Q: The target is a cupin from Halobacteria: MSYRKVNYEDVDQVSSAMHFLSDPLETEQVGVTVARCDPGWNSKPHDHTDNDHEEVYVLIEGEATVVVDDEPVEMETGDALWIPPESTRQIRNGDAESAFVLVSAPSIGDDEGGDDEWLLSGFAG

The starting minibinder is: RSISREMVDYVDSPEDKELFRRVYRRIKAEGGEEGERQAEEFLEAFSRYMETGDIAEFRAFLERMLQ

Modelled complex:
């Protein structure tokens, strides 16, 4: 039995900001990304309609705006934002560097064995 | 260094997502030194796509990888 550890700074950036950690960590159900956002950086807008993944954005440094379905949501350090799969989301960074941790996972309801939802909700964490 | 399955979420059309998945799986199955080389090419092409939005260029890259 083993574990895996990776420093996101050792993982190549994509789009000048994003360090995708799921493959280096070999996760099976959770997506994890660290985004270090330069001043003025904006992410590519997208949604999760195709895979039905829920997602949480946690702002761990600085300030930023996350636009969800054309609604700007102002974020301060420590804020966490849950985003349903069908919503389009985009990070719009401001005048200073910011950093996010993005966490995604498959829906546990209708797709993962129907009404066995609480087995996945038993996070000891 | 490493490609990631979540990157597919930034590709809009179902057809292009499937093309992405086929290339992704092929690179992972290749493994070793050649797999790493292909992964680096993939990351460069994808980063360019994320910055430019040029899906036609990225699709052409994906099609080439499947040959």
């Amino acid at each position: 039995m083993s574990y895996r550890k990776v420093n996101y700074e050792d993982v190549d950036q994509v789009s000048s900001a994003m360090h995708f950690l799921s493959d280096p960590l070999e996760t099976e159900q959770v997506g994890v990304t660290v985004a270090r956002c330069d001043p003025g950086w904006n992410s590519k807008p997208h949604d999760h309609t195709d895979n039905d993944h829920e997602e949480v954005y946690v702002l761990i440094e600085g300030e930023a705006t996350v636009v969800v379905d054309d609604e700007p949501v102002e974020m301060e350090t420590g804020d966490a934002l849950w985003i349903p799969p069908e919503s389009t989301r985009q990070i719009r960074n401001g005048d200073a560097e910011s950093a996010f941790v993005l966490v995604s996972a498959p829906s546990i309801g209708d797709d993962e064995g129907g009404d066995d939802e609480w087995l996945l909700s038993g996070f000891a964490g | 260094r490493s490609i990631s399955r979540e990157m597919v979420d930034y590709v809009d059309s179902p057809e292009d997502k499937e093309l992405f998945r086929r290339v992704y799986r092929r690179i992972k199955a290749e493994g070793g030194e050649e797999g790493e080389r292909q992964a680096e090419e993939f990351l460069e092409a994808f980063s360019r796509y994320m910055e430019t939005g040029d899906i036609a260029e990225f699709r052409a890259f994906l099609e080439r990888m499947l040959q």

A: Every structure and outcome here is a computer prediction, with no laboratory measurement behind it.

Q: Do R1Y, Y10T and Y49Q make the association less stable? Binder Arg1 forms a salt bridge and backbone hydrogen bond with target Asp12, Tyr10 rests on target Met18, Phe20 and His46, and Tyr49 on target Lys44.

A: Yes, it is predicted to be far less stable, so the starting design stays. No reliable complex emerges. Losing two aromatic rings and a charge pair may remove too much support.

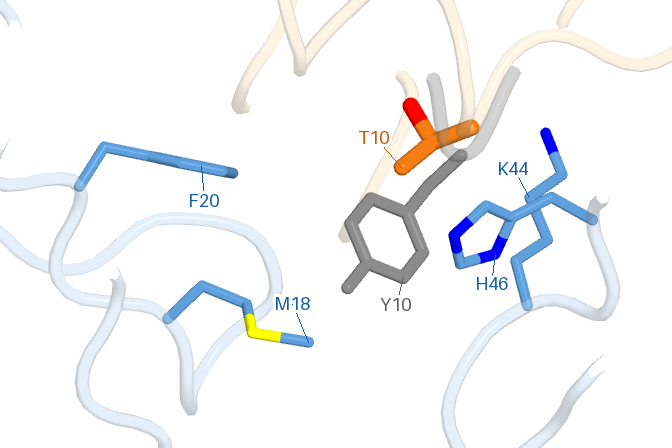
Y10T beside target Met18, Phe20 and His46, with the old side chain gray, the new one orange and target residues blue. Here and below, any dashes link polar atoms that lie close in one sampled model; a bond that most other predictions lack is treated as absent in the text.

Q: Is the interaction likely to be reinforced by E51D? Binder Glu51, in helix 3, only grazes target Ser15 and Ser16.

A: Yes, it is predicted to be reinforced, making this the best design so far. Asp51 sits against target Ser15 and hydrogen-bonds to it, so the shorter acid probably places its carboxylate better. Binder Ser47 gains contact with target Val14, while Met50 leaves target Ser15.

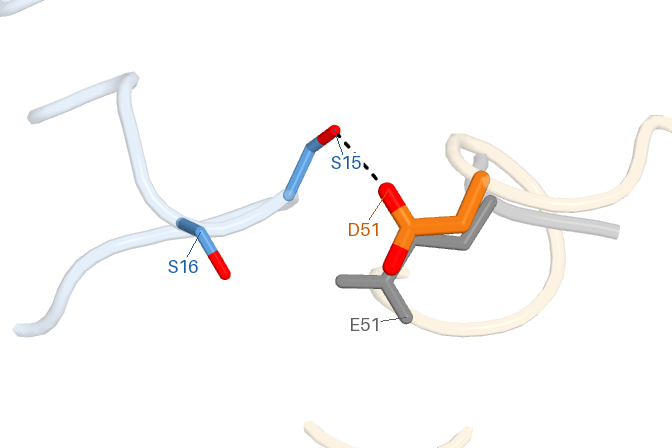
E51D beside target Ser15 and Ser16.

Q: Should D9N, M50L and D51E keep, gain or lose binding? Binder Asp9 touches target His48 and hydrogen-bonds to Asn51, Met50 touches target Lys44, and Asp51 bonds to target Ser15.

A: They are expected to lose binding and are dropped. Asn9 keeps target His48 but loses the Asn51 bond, Glu51 shifts its bond to target Ser16, and Leu50 touches target Ser15 and Lys44. Either altered hydrogen bond could be responsible.

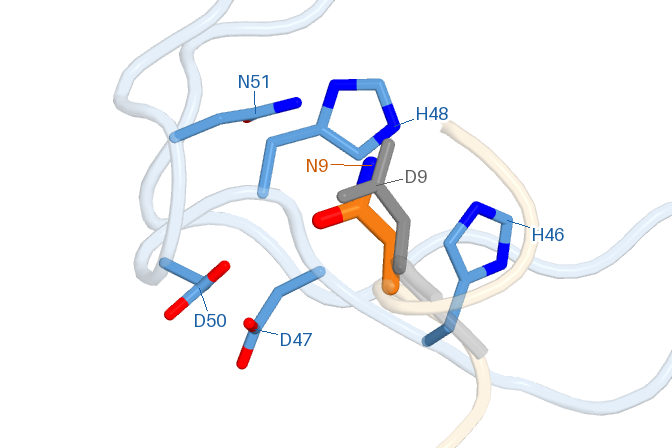
D9N beside target His48 and Asn51.

Q: Is the E6N, D12E, D51L variant a gain or a loss? Binder Glu6 hydrogen-bonds to target Ser22, touches Gly31 and lies near the like-charged Asp23. Binder Asp12 pairs with target Lys44, and Asp51 bonds to target Ser15.

A: A large predicted loss, so it is discarded. The binder's placement becomes uncertain. Leucine cannot make a side-chain hydrogen bond, but the other substitutions may matter too.

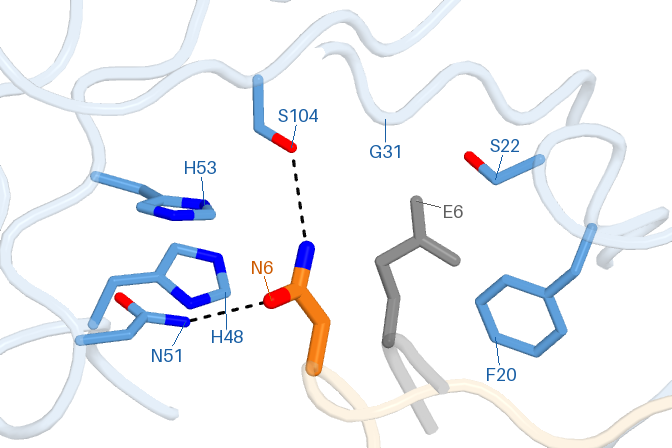
E6N beside target Phe20, Ser22 and Gly31.

Q: Do S4K, R5H and D9T tend to improve or spoil binding? Binder Ser4 hydrogen-bonds to the target backbone at Phe20 and Asp23, Arg5 pairs with target Asp23 and bonds to Thr27, and Asp9 meets target His48 and Asn51.

A: They spoil predicted binding badly and are not kept. No dependable arrangement is found, perhaps because lysine crowds serine's place and histidine lacks arginine's reach and steady charge.

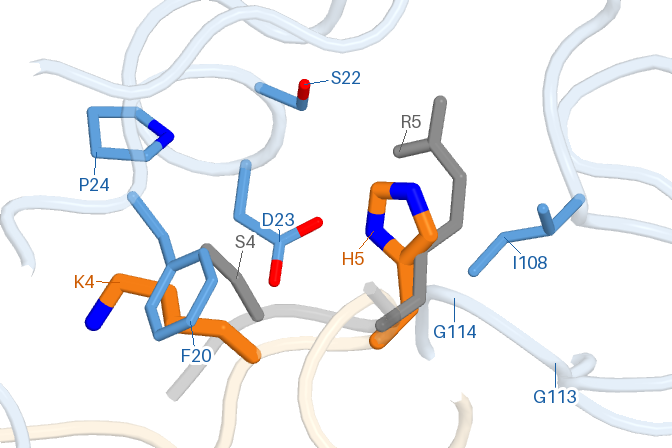
R5H and S4K beside target Phe20, Ser22 and Asp23.

Q: Do E6D, M50L and A56V destabilize the association? Binder Glu6 contacts target Ser22 and Gly31 near Asp23, Met50 touches target Lys44, and Ala56, in helix 4, has no lasting target contact.

A: No, the modelled association becomes far more stable, and all three join E51D in the best design so far. Asp6 keeps the bond to target Ser22 and touches Phe20, Leu50 spans target Ser15 and Lys44, and Val56 stays off the interface. Binder Ser2 gains a hydrogen bond to target Asp12, and Arg5 to the target Val30 backbone, though binder Ser47 and Asp51 lose some packing. The shorter acid may ease repulsion from target Asp23, but no substitution can be credited alone.

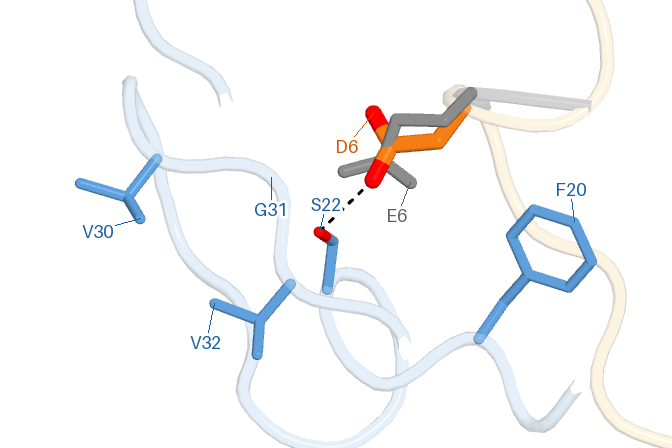
E6D beside target Phe20, Ser22 and Gly31.

Q: Are S2H, E30V and F61W likely to reinforce the interaction? Binder Ser2 bonds through its backbone to target Asp12, while binder Glu30 and Phe61 have no consistent target partner.

A: No, they are predicted to undermine it and are dropped. His2 keeps that bond and adds contact with target Pro24, and the other two remain off the interface. These contacts do not explain the decline.

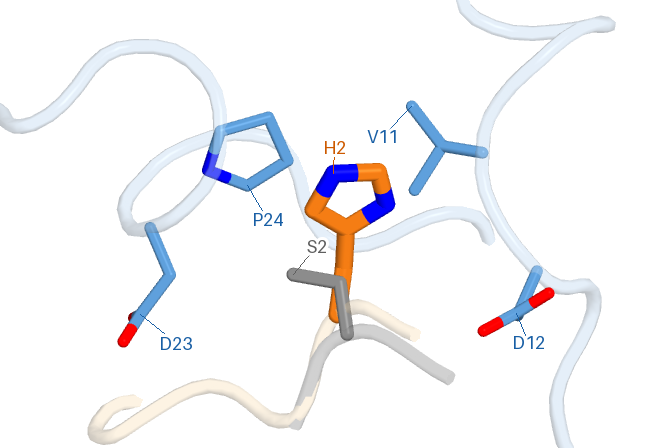
S2H beside target Asp12 and Pro24.

Q: Would D12Q with D51I keep, gain or lose binding? Binder Asp12 forms a salt bridge with target Lys44, and Asp51 hydrogen-bonds to target Ser15.

A: The pair is expected to lose much binding and is left out. The binder has no trustworthy placement, plausibly because glutamine lacks the charge and isoleucine the polar group for those contacts.

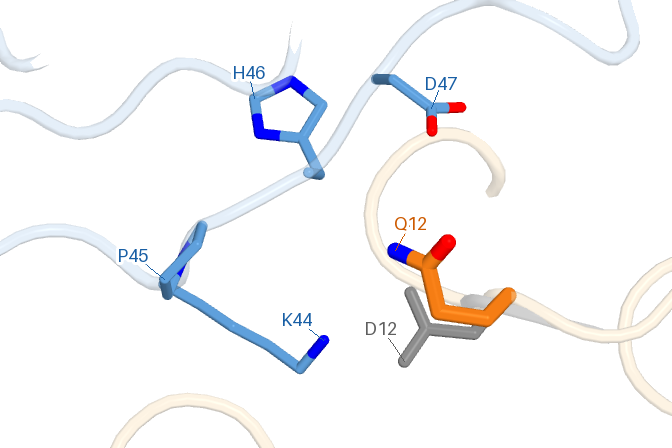
D12Q laid onto the earlier design's pose, near target Lys44 and His46.

Q: Is M65L a gain or a loss? Binder Met65, in helix 4, makes no regular contact with the target.

A: Seemingly a wash in the prediction, so Met65 stays. Leucine does not engage the target either, which probably explains why this hydrophobic swap matters little.

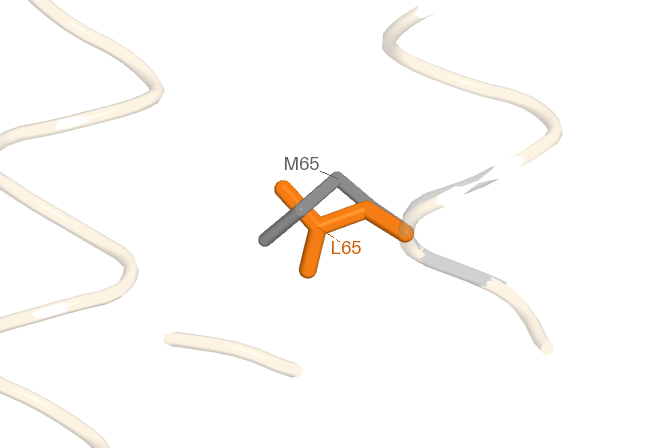
M65L, with no target residue close enough to draw.

Q: Does S2K improve or spoil binding? Binder Ser2, in the opening loop, has a backbone hydrogen bond to target Asp12.

A: It greatly spoils predicted binding and is rejected. Lys2 makes a salt bridge with target Asp12 instead. That looks favorable, so the contacts leave the loss unexplained.

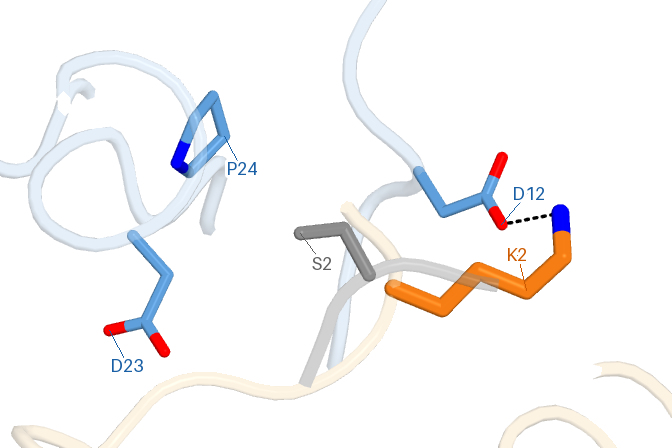
S2K beside target Asp12, Asp23 and Pro24.

Q: Do R5S and L50E make the association less stable? Binder Arg5 engages target Asp23, Thr27 and Val30, and Leu50 lies against target Ser15 and Lys44.

A: Yes, far less stable as computed, and neither is kept. No clear binding mode appears. Serine probably cannot sustain arginine's polar network, though putting a charge in leucine's place may also hurt.

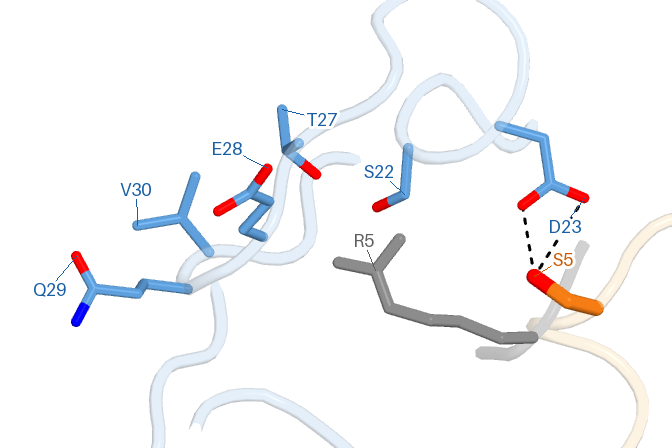
R5S beside target Asp23, Thr27 and Val30.

Q: Is the interaction likely to be reinforced by D12E and K17Y? Binder Asp12 pairs with target Lys44, and Lys17, in helix 2, touches target Asp50.

A: No, it is predicted to be severely undermined, so both are dropped. Glu12 retains the salt bridge, but Tyr17 leaves the target, and binder Tyr10 loses a backbone bond to target Lys44. Removing a positive charge beside target Asp50 may contribute.

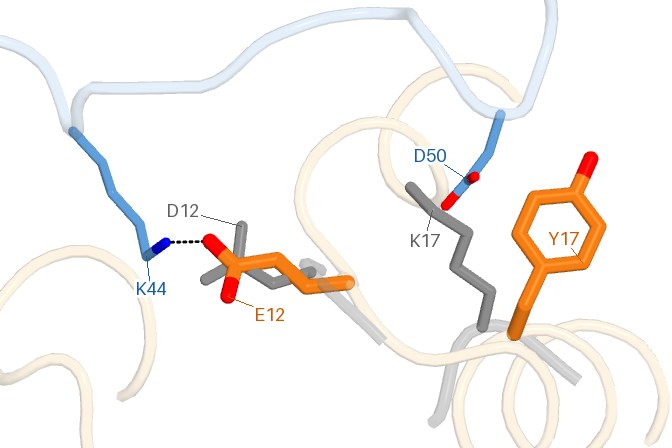
K17Y and D12E beside target Lys44 and Asp50.

Q: Should S47H keep, gain or lose binding? Binder Ser47, in helix 3, hydrogen-bonds to the backbone of target Ser15.

A: A large loss is expected, so Ser47 stays. His47 leans on target Val14 and Ser15 without that bond. Binder Tyr10 gains packing on target Lys44, but binder Ser2, Ser4 and Tyr49 lose contacts, suggesting that the ring shifts the binder.

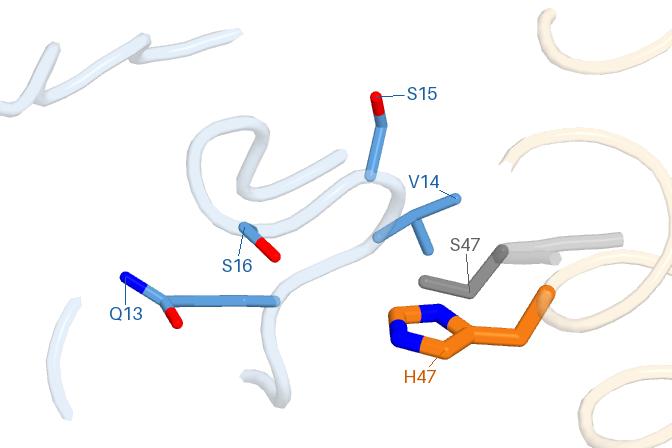
S47H beside target Val14 and Ser15.

Q: Is I3M with F46P a gain or a loss? Binder Ile3 brushes target Asp23, and Phe46, in helix 3, rests on target Val14.

A: A large computed loss, and neither is carried forward. Met3 remains marginal, Pro46 scarcely reaches target Val14, and binder Ser2 and Ser4 lose contacts. Proline may distort the helix, since it lacks a backbone hydrogen-bond donor.

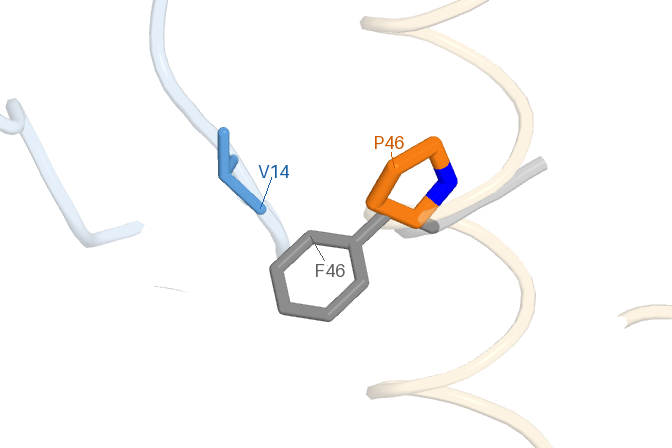
F46P beside target Val14.

Q: Do Y10R, K28G and F46L improve or spoil binding? Binder Tyr10 covers target Met18, Phe20 and His46 and bonds to Lys44, Lys28 pairs with target Asp23, and Phe46 touches target Val14.

A: They spoil modelled binding severely and are discarded. The complex cannot be reliably placed. Arginine probably suits tyrosine's largely nonpolar patch poorly, and glycine removes a salt bridge and may loosen helix 2.

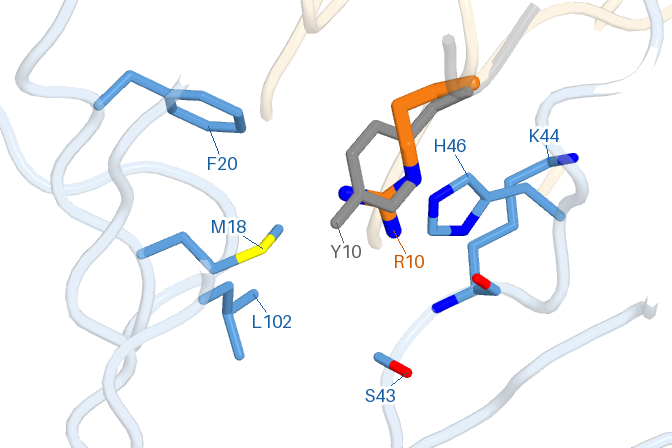
Y10R laid onto the earlier design's pose, near target Met18, Phe20 and His46.

Q: Does D6F make the association less stable? Binder Asp6, in helix 1, touches target Phe20 and hydrogen-bonds to Ser22.

A: Yes, predicted stability falls sharply, so Asp6 stays. Phe6 presses against target Ser22, Val30, Gly31 and His53 without the hydrogen bond, while binder Ser2 and Ser4 lose contacts. Its bulk may displace the neighboring loop.

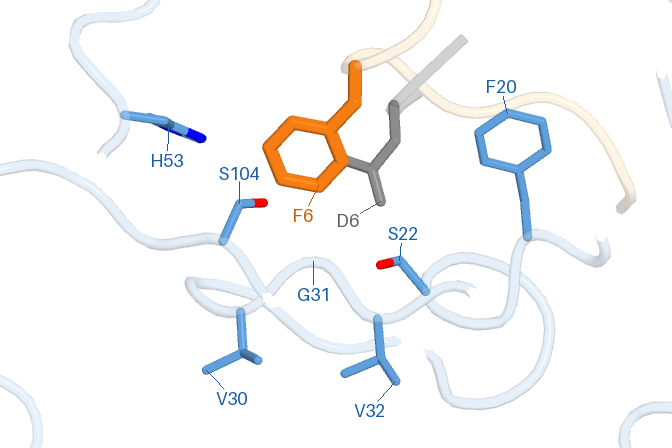
D6F beside target Ser22, Val30, Gly31 and His53.

Q: Are S2H and F20W likely to reinforce the interaction? Binder Ser2 has its backbone bond to target Asp12, and binder Phe20, in helix 2, has no lasting target contact.

A: Yes, reinforcement is predicted, and both enter the best design so far. His2 trades that bond for packing against target Pro24, and Trp20 stays off the interface. Binder Ser4 now bonds to the target backbone at Phe20 and Asp23, while binder Arg5 and Asp6 let go of target Val30 and Phe20, respectively. Tryptophan might help the binder's own packing, but credit is uncertain: S2H also appears in an earlier variant that fares worse.

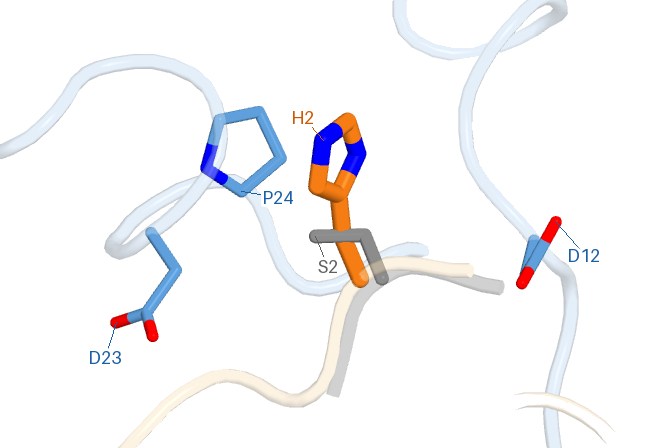
S2H beside target Asp12, Asp23 and Pro24.

Q: Would K17S, L43P and S47L keep, gain or lose binding? Binder Lys17 forms a salt bridge with target Asp50, Leu43 touches target Asp12, and Ser47 bonds to the target Ser15 backbone.

A: They are expected to lose binding heavily and are dropped. No convincing complex forms, possibly because polar contacts are removed while proline disrupts helix 3.

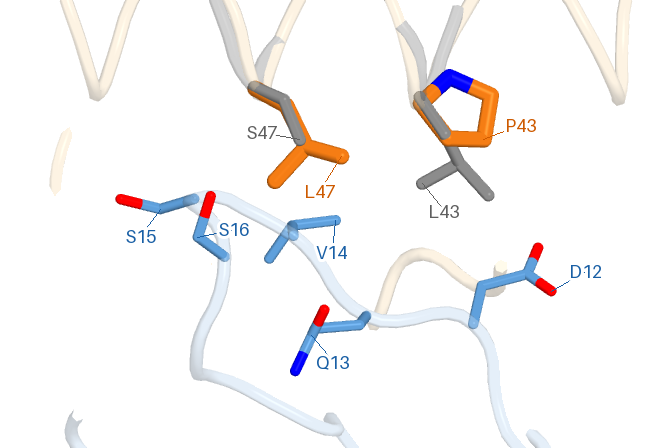
S47L and L43P laid onto the earlier design's pose, near target Asp12, Val14 and Ser15.

Q: Which design is best overall?

A: The one carrying S2H, E6D, F20W, M50L, E51D and A56V, predicted to bind far better than the start: RHISRDMVDYVDSPEDKELWRRVYRRIKAEGGEEGERQAEEFLEAFSRYLDTGDIVEFRAFLERMLQ

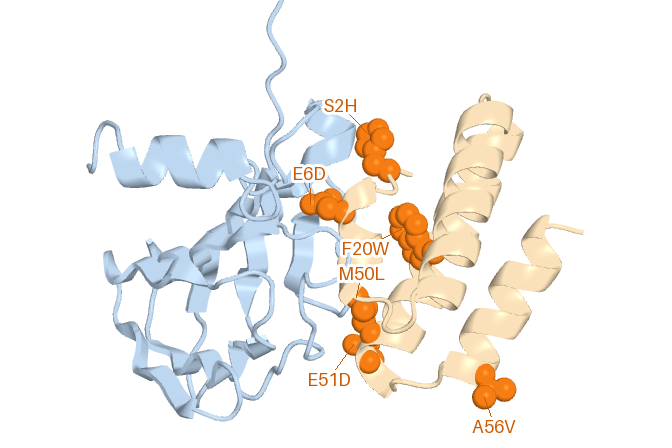
The final complex, with the target pale blue, the binder pale orange and side chains that differ from the start as orange spheres.

Q: What does this target want from a binder?

A: The predictions favor a polar network around target Ser22, Asp23 and Thr27, supplied by the binder's small Ser4, short acidic Asp6 and positive Arg5 and Lys28. Binder Met7 and aromatic Tyr10 cover target Phe20, and binder Asp9 bonds to target Asn51. Charges match where binder Asp12 meets target Lys44 and binder Lys17 meets target Asp50. In helix 3, the favored arrangement has short hydrogen-bonding residues, Ser47 and Asp51, facing target Ser15, with nonpolar Leu50 alongside.

Single substitutions argue against a bulky ring at binder position 6 or 47 and against lysine at 2, even though each makes new contacts. Less certainly, because the substitutions come in groups, the predictions also disfavor proline in helix 3, replacing Tyr10 and removing the salt bridges.